# Antibody variants against a CARDB domain-containing protein

The antibody Fv described here covers a patch of a CARDB domain-containing protein made up of strand residues, a short helical turn and the loops on either side of that turn. All structures and outcomes below are computed predictions, and none comes from an assay.

Target sequence: MLSVSVPVLADGDQRWCERVTVTIRNSGGTAARSGTVTFATHVIGALGIDWATLTSTQPLSAPLAAGAARTETYTVCVDSWRVPLGMRIDTRAVTAAGR

Starting design: VH: QVQLVQSGAEVKKPGASVKVSCKASGYTHPFFGFNWMRQAPGQGLEWMGWIQYVTGETTYADKFQGRVTFTLDTSISTAYMELSRLRSDDTAVYYCARLDLATDIKGFEYWGQGTLVTVSS VL: DVVMTQSPLSLPVTLGQPASISCRSSQSLLKSDGKQSLHWYLQKPGQSPQLLIYLASNRDSGVPDRFSGSGSGTDFTLKISRVEAEDVGVYYCMQSLQEPFTFGQGTKLEIK

Co-folded model of the target and the binder:
Amino acid sequence: MLSVSVPVLADGDQRWCERVTVTIRNSGGTAARSGTVTFATHVIGALGIDWATLTSTQPLSAPLAAGAARTETYTVCVDSWRVPLGMRIDTRAVTAAGR
Amino acid sequence: QVQLVQSGAEVKKPGASVKVSCKASGYTHPFFGFNWMRQAPGQGLEWMGWIQYVTGETTYADKFQGRVTFTLDTSISTAYMELSRLRSDDTAVYYCARLDLATDIKGFEYWGQGTLVTVSS
Amino acid sequence: DVVMTQSPLSLPVTLGQPASISCRSSQSLLKSDGKQSLHWYLQKPGQSPQLLIYLASNRDSGVPDRFSGSGSGTDFTLKISRVEAEDVGVYYCMQSLQEPFTFGQGTKLEIK
């Protein structure tokens, strides 16, 4: 069973990209040999209005042993046309599932 | 529930223009696009392009570039497709469809009823 | 442009039997977000198209579970486990990976 910390966010090189740092913990009794990290990234307008929620996935960077935790930084991008000038992205939820 | 209602059938002569409307109702947020497709009798679907409701930005398929114009009247939640210099092979049913931009792209969930445009001399 | 190729183009089926429709794209439809940008529509006689399957394998709301989608990359399949009379119509795949969005030629399903 994988759990994920509250993300620490930093600006990416582009308005439609963000660096997302999380700690992923395997509290299960067996190693996660592989896995999927899911990001929920919001498009926020100039007035703070939440216009969209976009999901994306990336693979777990390496197997995660039972009881282990690892801190990872992911670059999360959405399509540039999804983020009009004056809007920004904000990744608000990160989850992980192992195999 | 989202509904798209299109204007009625049109009969036009070659060289004329046609303007088809598509009125949206029942949506809960404005972050979507109107997509336009056409279907000639007995033929498949062809994407013509789209217009984003909030930004007014348009994309036209190359085949229609220079002949088609998409516009909006946001006061009545309506999109328009105008096709100029009509030819007999423009005879088709024209559809609008909604593309939700507030989520990941999931295809076109909502379609208008279609508008038959007949171009004949 | 991404070219979408369906087969067969005509599919006569006996009621209650399975049906399978293939869709092949000229390039991978796997997007960097991990999603397969492929959707299936049914156009019943005299009606507008209706969404059946989105993102290769997800049934739209209200679509019976006898419809299933599968595949990845360039090869996709729509299956109907037991064809019913209401399933008659033309089936289209469509890619949304990039503009212009493009459809397959259509597969006409008929009861023989």
């Amino acid at each position: 069973m994988l759990s994920v910390s509250v993300p620490v966010l930093a600006d990416g090189d582009q308005r439609w990209c963000e660096r997302v740092t999380v700690t992923i913990r395997n509290s299960g009794g067996t190693a996660a040999r592989s896995g999927t990290v899911t990001f929920a990234t919001h498009v926020i307008g100039a007035l703070g209005i939440d216009w969209a929620t976009l999901t994306s996935t990336q693979p777990l960077s390496a197997p995660l042993a039972a009881g282990a935790a690892r801190t990872e930084t992911y670059t999360v991008c959405v399509d540039s046309w999804r983020v009009p000038l004056g809007m920004r992205i904000d990744t608000r939820a990160v989850t992980a599932a192992g195999r | 529930q989202v509904q798209l209602v299109q204007s009625g059938a049109e009969v036009k002569k070659p060289g004329a223009s046609v303007k088809v409307s598509c009125k949206a109702s029942g949506y809960t947020h404005p972050f979507f696009g109107f997509n336009w497709m056409r279907q000639a009798p007995g033929q498949g679907l062809e994407w013509m392009g789209w217009i984003q409701y909030v930004t007014g930005e348009t994309t036209y398929a190359d085949k229609f570039q220079g002949r088609v114009t998409f516009t909006l009247d946001t006061s009545i939640s309506t999109a328009y497709m105008e096709l100029s210099r009509l030819r007999s092979d423009d005879t088709a049913v024209y559809y609008c469809a909604r593309l939700d931009l507030a989520t990941d792209i999931k295809g076109f969930e909502y379609w208008g009823q279609g508008t038959l445009v007949t171009v004949s001399s | 442009d991404v070219v979408m190729t369906q087969s067969p183009l005509s599919l006569p089926v006996t009621l209650g039997q399975p049906a399978s429709i293939s869709c092949r794209s000229s390039q991978s439809l796997l997007k960097s977000d991990g999603k397969q940008s492929l959707h299936w529509y049914l156009q019943k006689p005299g009606q507008s198209p209706q969404l059946l399957i989105y993102l290769a394998s997800n049934r739209d709301s209200g679509v019976p579970d006898r419809f299933s989608g599968s595949g990845s990359g360039t090869d996709f399949t729509l299956k109907i486990s037991r064809v019913e009379a209401e399933d008659v119509g033309v089936y289209y795949c469509m890619q949304s990976l990039q503009e212009p969005f493009t459809f397959g030629q259509g597969t006409k399903l008929e009861i023989k």

Numbering is sequential along each chain. Antibody residues are marked heavy or light, and all others belong to the target. Each step is compared with the parent, the best design up to that point.

Step 1. Light K31A removes a CDR-L1 lysine that forms a salt bridge with target D79. The variant scores above the parent and replaces it. The alanine makes no steady contact, and heavy A102 stops packing against A52, so the contacts do not explain the gain.

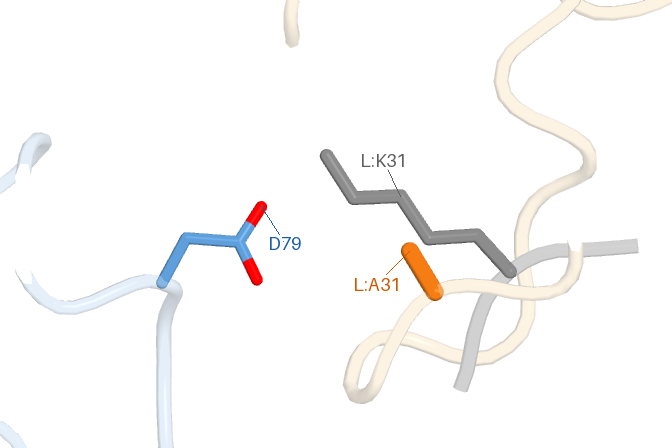
Light K31A beside target D79, with the old side chain gray, the new one orange and the target blue. Only one of the repeated predictions is pictured each time, with dashes for its possible hydrogen bonds; a bond that most other predictions lack is treated as absent in the text.

Step 2. Heavy V54W/D104R is combined with light S32E. In the parent, heavy V54 rests on W51, heavy D104 lies against L54 and hydrogen-bonds to T55, and light S32 hydrogen-bonds to D79. The predicted effect is strongly negative. No reliable pose emerges; reversing the aspartate's charge or placing an acid near D79 could be responsible, but the substitutions cannot be separated.

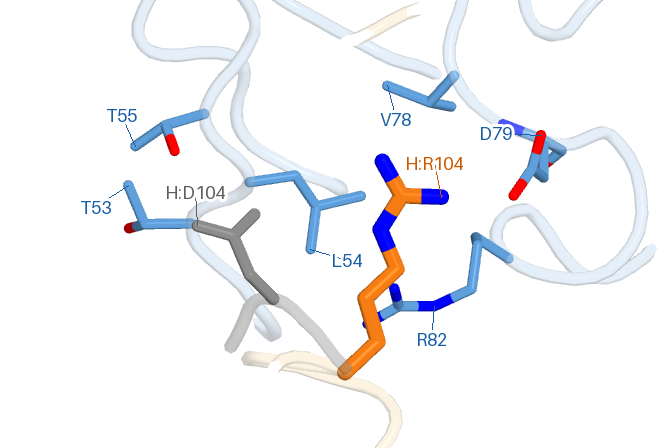
Heavy D104R laid onto the parent's pose, near target T53, L54, T55 and R82.

Step 3. Heavy A102V with light D33W/K35T alters three residues along the target strand. Heavy A102 and light D33 make backbone hydrogen bonds with T53 and T57 respectively, while light K35 bonds to T55. This variant scores far below the parent. It cannot be placed with confidence, perhaps because bulkier or branched side chains disturb the close approach to the strand.

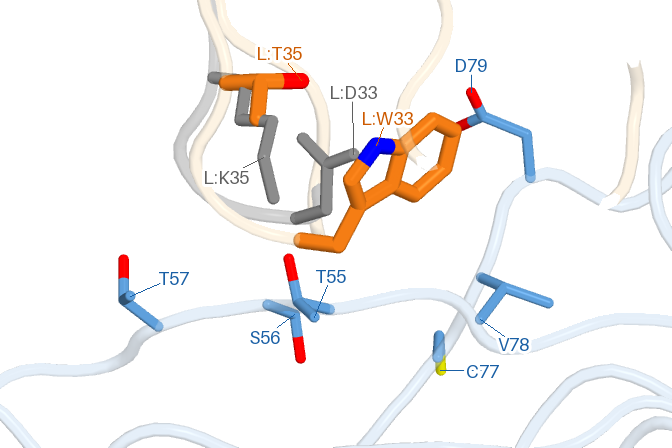
Light D33W/K35T laid onto the parent's pose, near target T55, S56 and T57.

Step 4. Light F101Y adds a hydroxyl to a CDR-L3 ring that sits against W81. The predicted effect is large and negative. With no dependable pose to inspect, one inference is that this spot has no room or hydrogen-bond partner for the polar group.

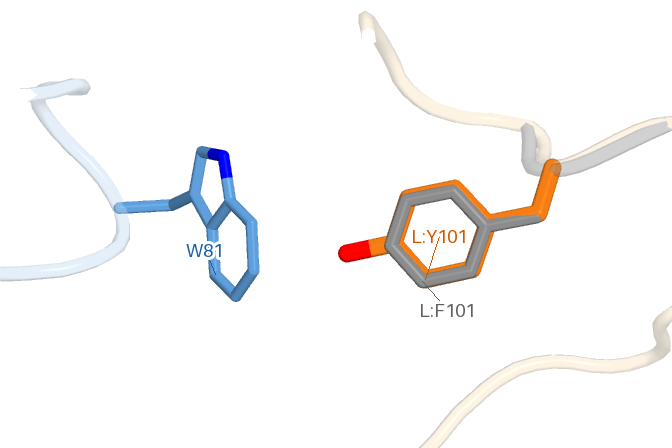
Light F101Y laid onto the parent's pose, beside target W81.

Step 5. Heavy D104V replaces the CDR-H3 aspartate that touches L54 and hydrogen-bonds to both the backbone and side chain of T55. The design scores far below the parent. Its placement becomes uncertain, probably because valine, though similar in size, cannot supply those polar bonds.

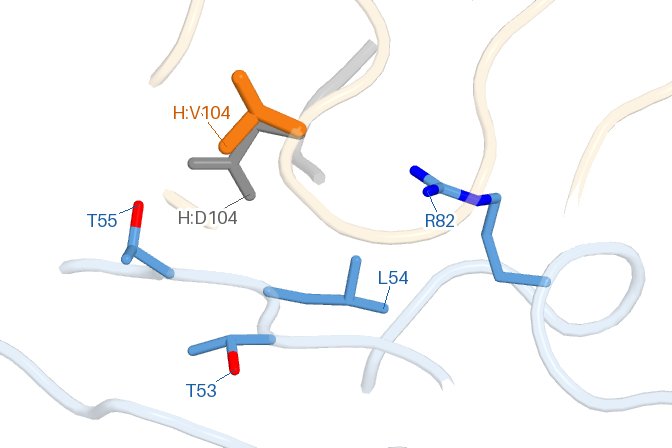
Heavy D104V laid onto the parent's pose, near target T53, L54, T55 and R82.

Step 6. Light E99P changes a CDR-L3 glutamate that has no steady target contact. It scores far above the parent and is carried forward. The proline packs against W81, although heavy D104 loses its packing and light D33 its bond to T57. A nonpolar ring likely suits the tryptophan better than a charged side chain does.

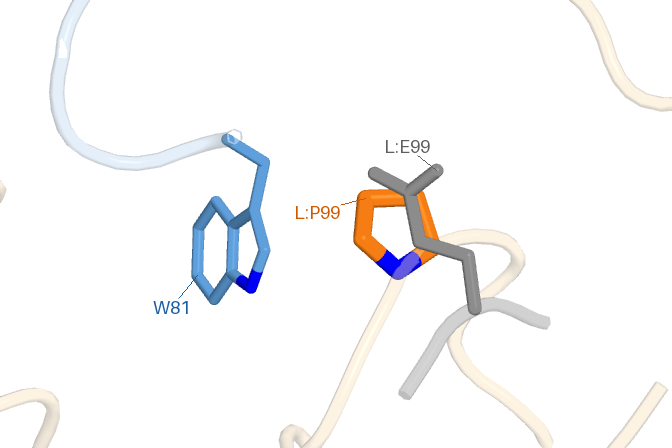
Light E99P beside target W81.

Step 7. Heavy A102I comes with light S32H/F101Y. Heavy A102 bonds to the T53 backbone, light S32 grazes C77, V78 and D79, and light F101 leans on W81. The predicted effect is strongly negative, and no convincing pose is found. Light F101Y could account for this, given step 4, so the other two substitutions cannot be judged.

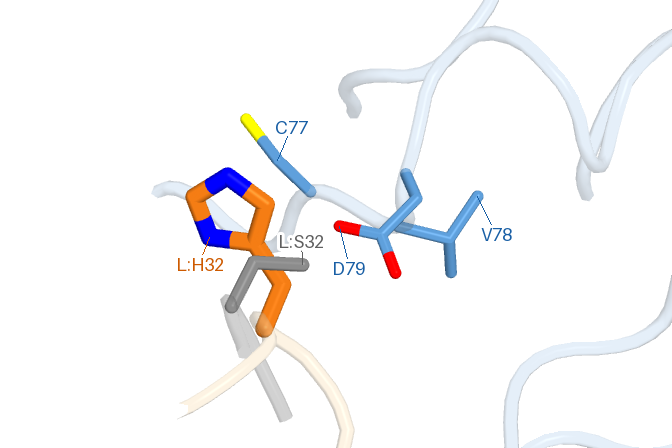
Light S32H near target C77, V78 and D79.

Step 8. Light Q98Y puts an aromatic ring in place of a glutamine that only brushes W81. The result scores far below the parent. The tyrosine finds no steady contact. Losing so faint a touch hardly explains the drop, though the ring may disturb the shape of CDR-L3.

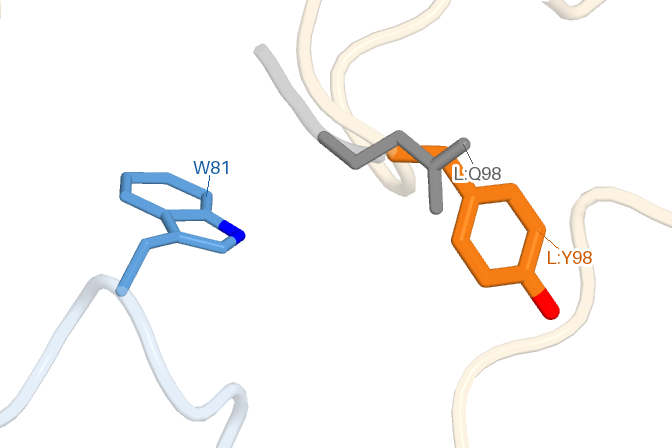
Light Q98Y beside target W81.

Step 9. Heavy Y53R is joined by light A31S/S96T. Of the old residues, only light S96 reaches the target, with a slight touch on W81. The predicted effect is positive, and all three enter the parent. Heavy R53 has no steady contact, light S31 grazes D79 and light T96 grazes W81. Elsewhere, heavy D104 regains packing on T55, the light S32 backbone bonds to D79, and light K35 bonds to the T55 backbone. The gain may come from better-seated neighbors, but no single substitution can be credited.

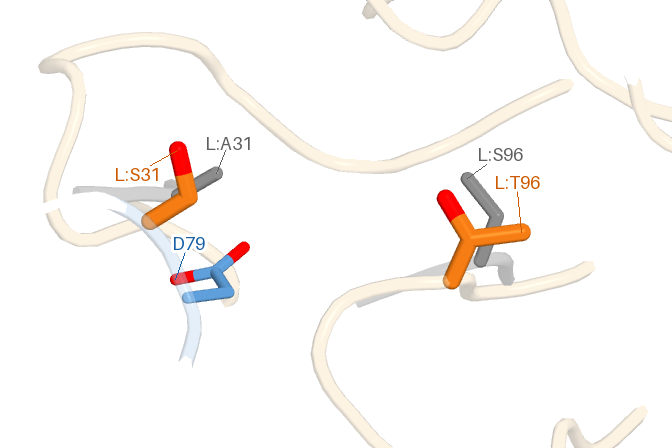
Light A31S/S96T with target D79.

Step 10. Heavy I105Y enlarges a CDR-H3 residue nestled against W81 and R82. It scores below the parent. The tyrosine keeps both contacts and new packing appears on W51, P84 and L85, but heavy T55 leaves P84, and the backbone bonds from heavy A102 to T53 and heavy T103 to R82 disappear. The larger ring probably shifts the loop.

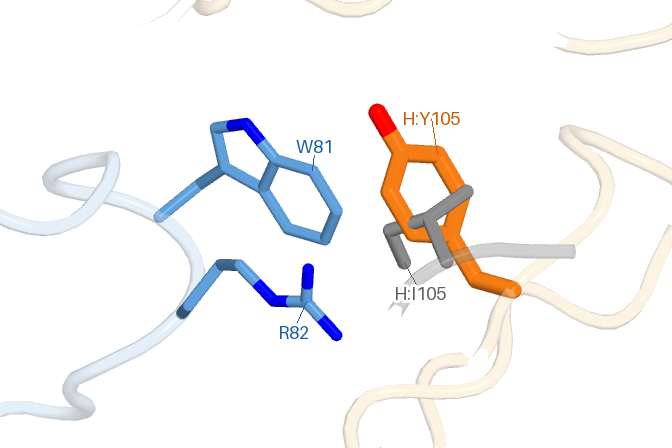
Heavy I105Y beside target W81 and R82.

Step 11. Heavy F31I replaces the CDR-H1 ring that spans W51, A52, P84 and M87. Here the predicted effect is large and negative. Isoleucine reaches only W51, which suggests that this hydrophobic patch needs the breadth of an aromatic side chain.

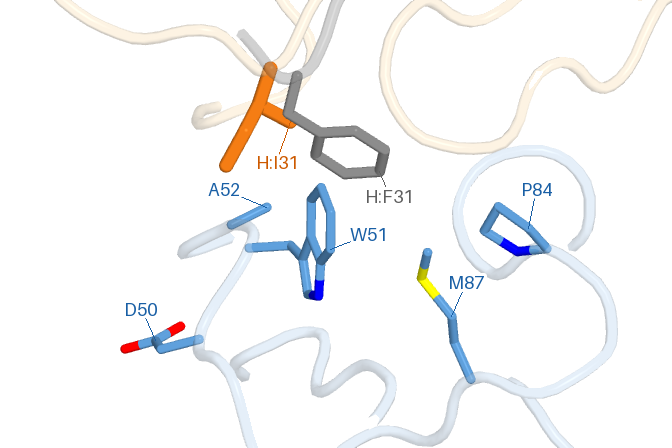
Heavy F31I among target W51, A52, P84 and M87.

Step 12. Light L97Y changes a residue whose backbone hydrogen-bonds to W81. The variant scores about level with the parent and is not kept. The bond persists, and light S31 gains one to D79. A contact made through the backbone plausibly leaves some freedom in the side chain.

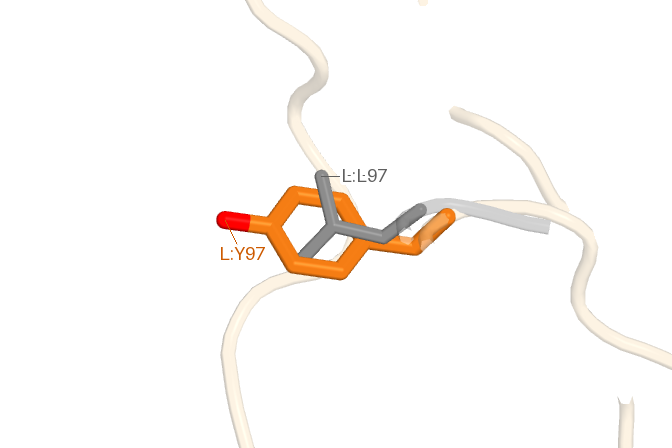
Close-up of light L97Y.

Step 13. Heavy D100E lengthens a CDR-H3 acid that is in marginal contact with R82. It scores far below the parent. The glutamate has no steady contact, heavy L101 and heavy T103 lose their backbone bonds to R82, and R82 forms a salt bridge with light D33. The extra methylene may upset the loop geometry that holds this arginine.

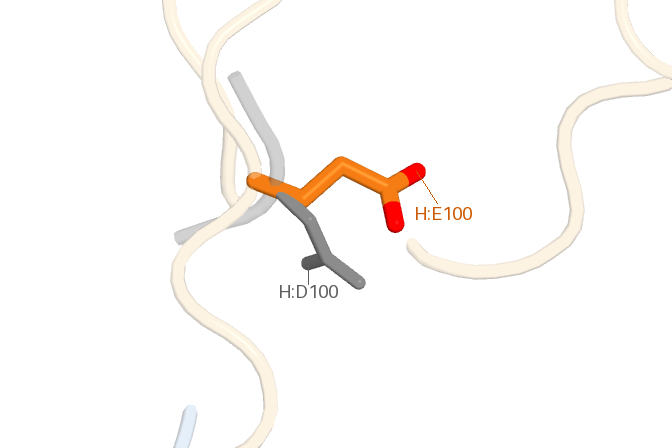
Close-up of heavy D100E.

Step 14. Light P99W exchanges the proline lying against W81 for a much larger ring. The predicted effect is neutral, so proline stays. Tryptophan also packs on W81, and heavy L101 and light S31 gain contacts while light S32 and light L97 lose hydrogen bonds. Nonpolar contact therefore seems to matter more here than proline's rigidity.

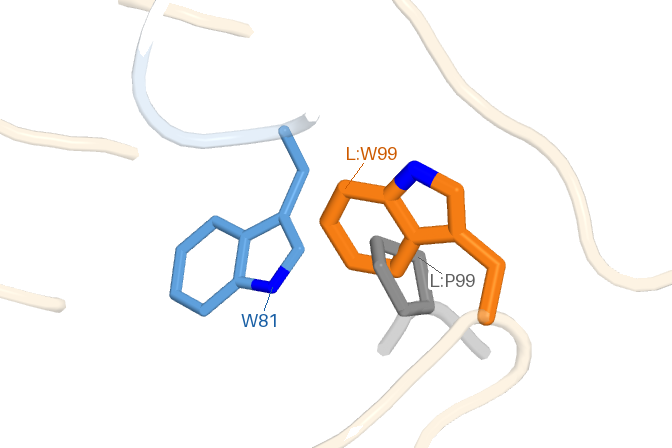
Light P99W beside target W81.

Step 15. Light T96D introduces a charge where threonine skims W81. The design scores below the parent. Aspartate skims W81 too, but despite some new packing elsewhere, the backbone bonds from heavy L101 to R82 and light S32 to D79 are lost. A carboxylate may be poorly accommodated at the edge of this nonpolar cluster.

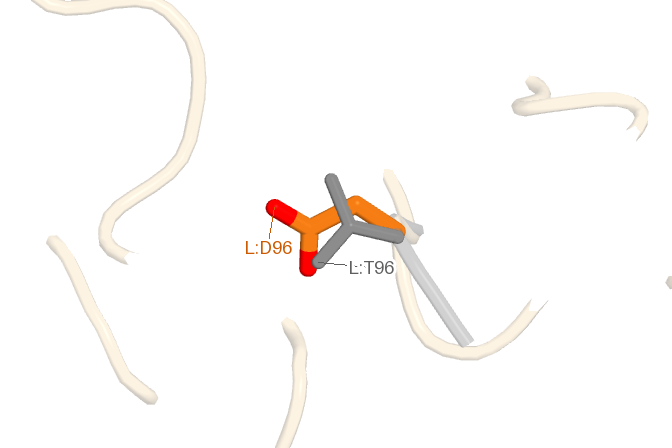
Close-up of light T96D.

Step 16. Light K35Y replaces the lysine that hydrogen-bonds to the backbone and side chain of target T55. Its predicted effect is negative. Tyrosine scarcely reaches T55, heavy D104 loses its bond to that side chain, and light D33 trades S56 for a salt bridge with R82. A rigid ring probably cannot stand in for the flexible amine in this polar network.

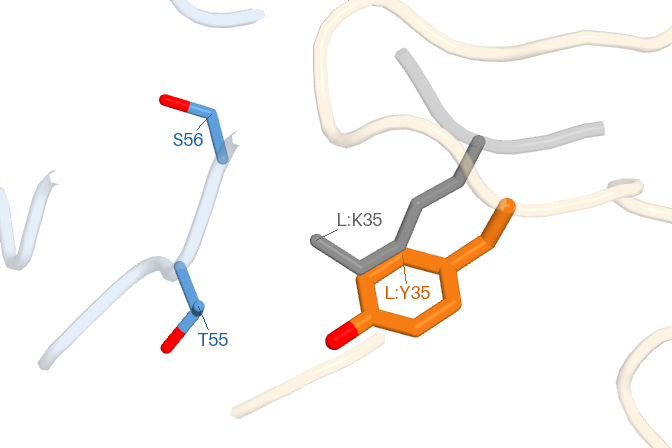
Light K35Y beside target T55 and S56.

Step 17. Heavy E57L/D104Y is paired with light S31R. Heavy E57 brushes P84 and L85, heavy D104 touches L54 and bonds to T55, and light S31 grazes D79. The variant scores far below the parent. No trustworthy pose results. Loss of the aspartate is a likely contributor, in line with step 5, though it is not isolated here.

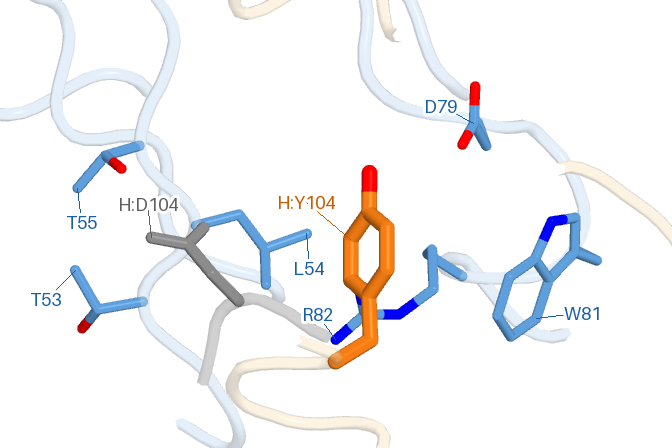
Heavy D104Y laid onto the parent's pose, near target T53, L54, T55 and R82.

The best design overall is the one from step 9. It carries heavy Y53R and light K31S/S96T/E99P relative to the starting design, scores far above it and has a confidently predicted interface.

Final design: VH: QVQLVQSGAEVKKPGASVKVSCKASGYTHPFFGFNWMRQAPGQGLEWMGWIQRVTGETTYADKFQGRVTFTLDTSISTAYMELSRLRSDDTAVYYCARLDLATDIKGFEYWGQGTLVTVSS VL: DVVMTQSPLSLPVTLGQPASISCRSSQSLLSSDGKQSLHWYLQKPGQSPQLLIYLASNRDSGVPDRFSGSGSGTDFTLKISRVEAEDVGVYYCMQTLQPPFTFGQGTKLEIK

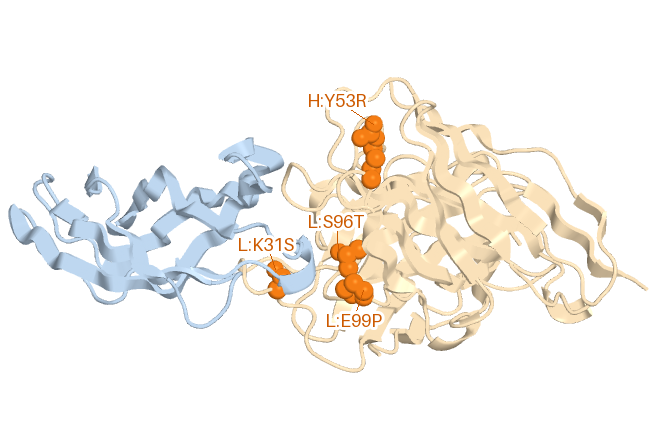
The final complex, with the target pale blue, the antibody pale orange and side chains that differ from the start as orange spheres.

The predictions favor a binder that surrounds target W81 with nonpolar side chains, here heavy W50, heavy L99, heavy I105, light P99 and light F101. At light 99, proline and tryptophan serve about equally, and glutamate is far poorer. Tyrosine is disfavored at light 98, light 101 and heavy 105, as is aspartate at light 96, whereas light 97 tolerates tyrosine. At heavy 31, the broad ring of phenylalanine is preferred for bridging W51, A52, P84 and M87.

On the polar side, the predictions favor aspartate at heavy 104 and lysine at light 35, both bonded to target T55. They also favor the short aspartate at heavy 100, with the CDR-H3 backbone bonded to T53 and R82. A small residue at light 31 is preferred to lysine, even at the cost of a salt bridge. Substitutions that remove the T55 hydrogen bonds or add bulk at heavy 100 or heavy 105 are expected to weaken binding, even when new contacts appear elsewhere.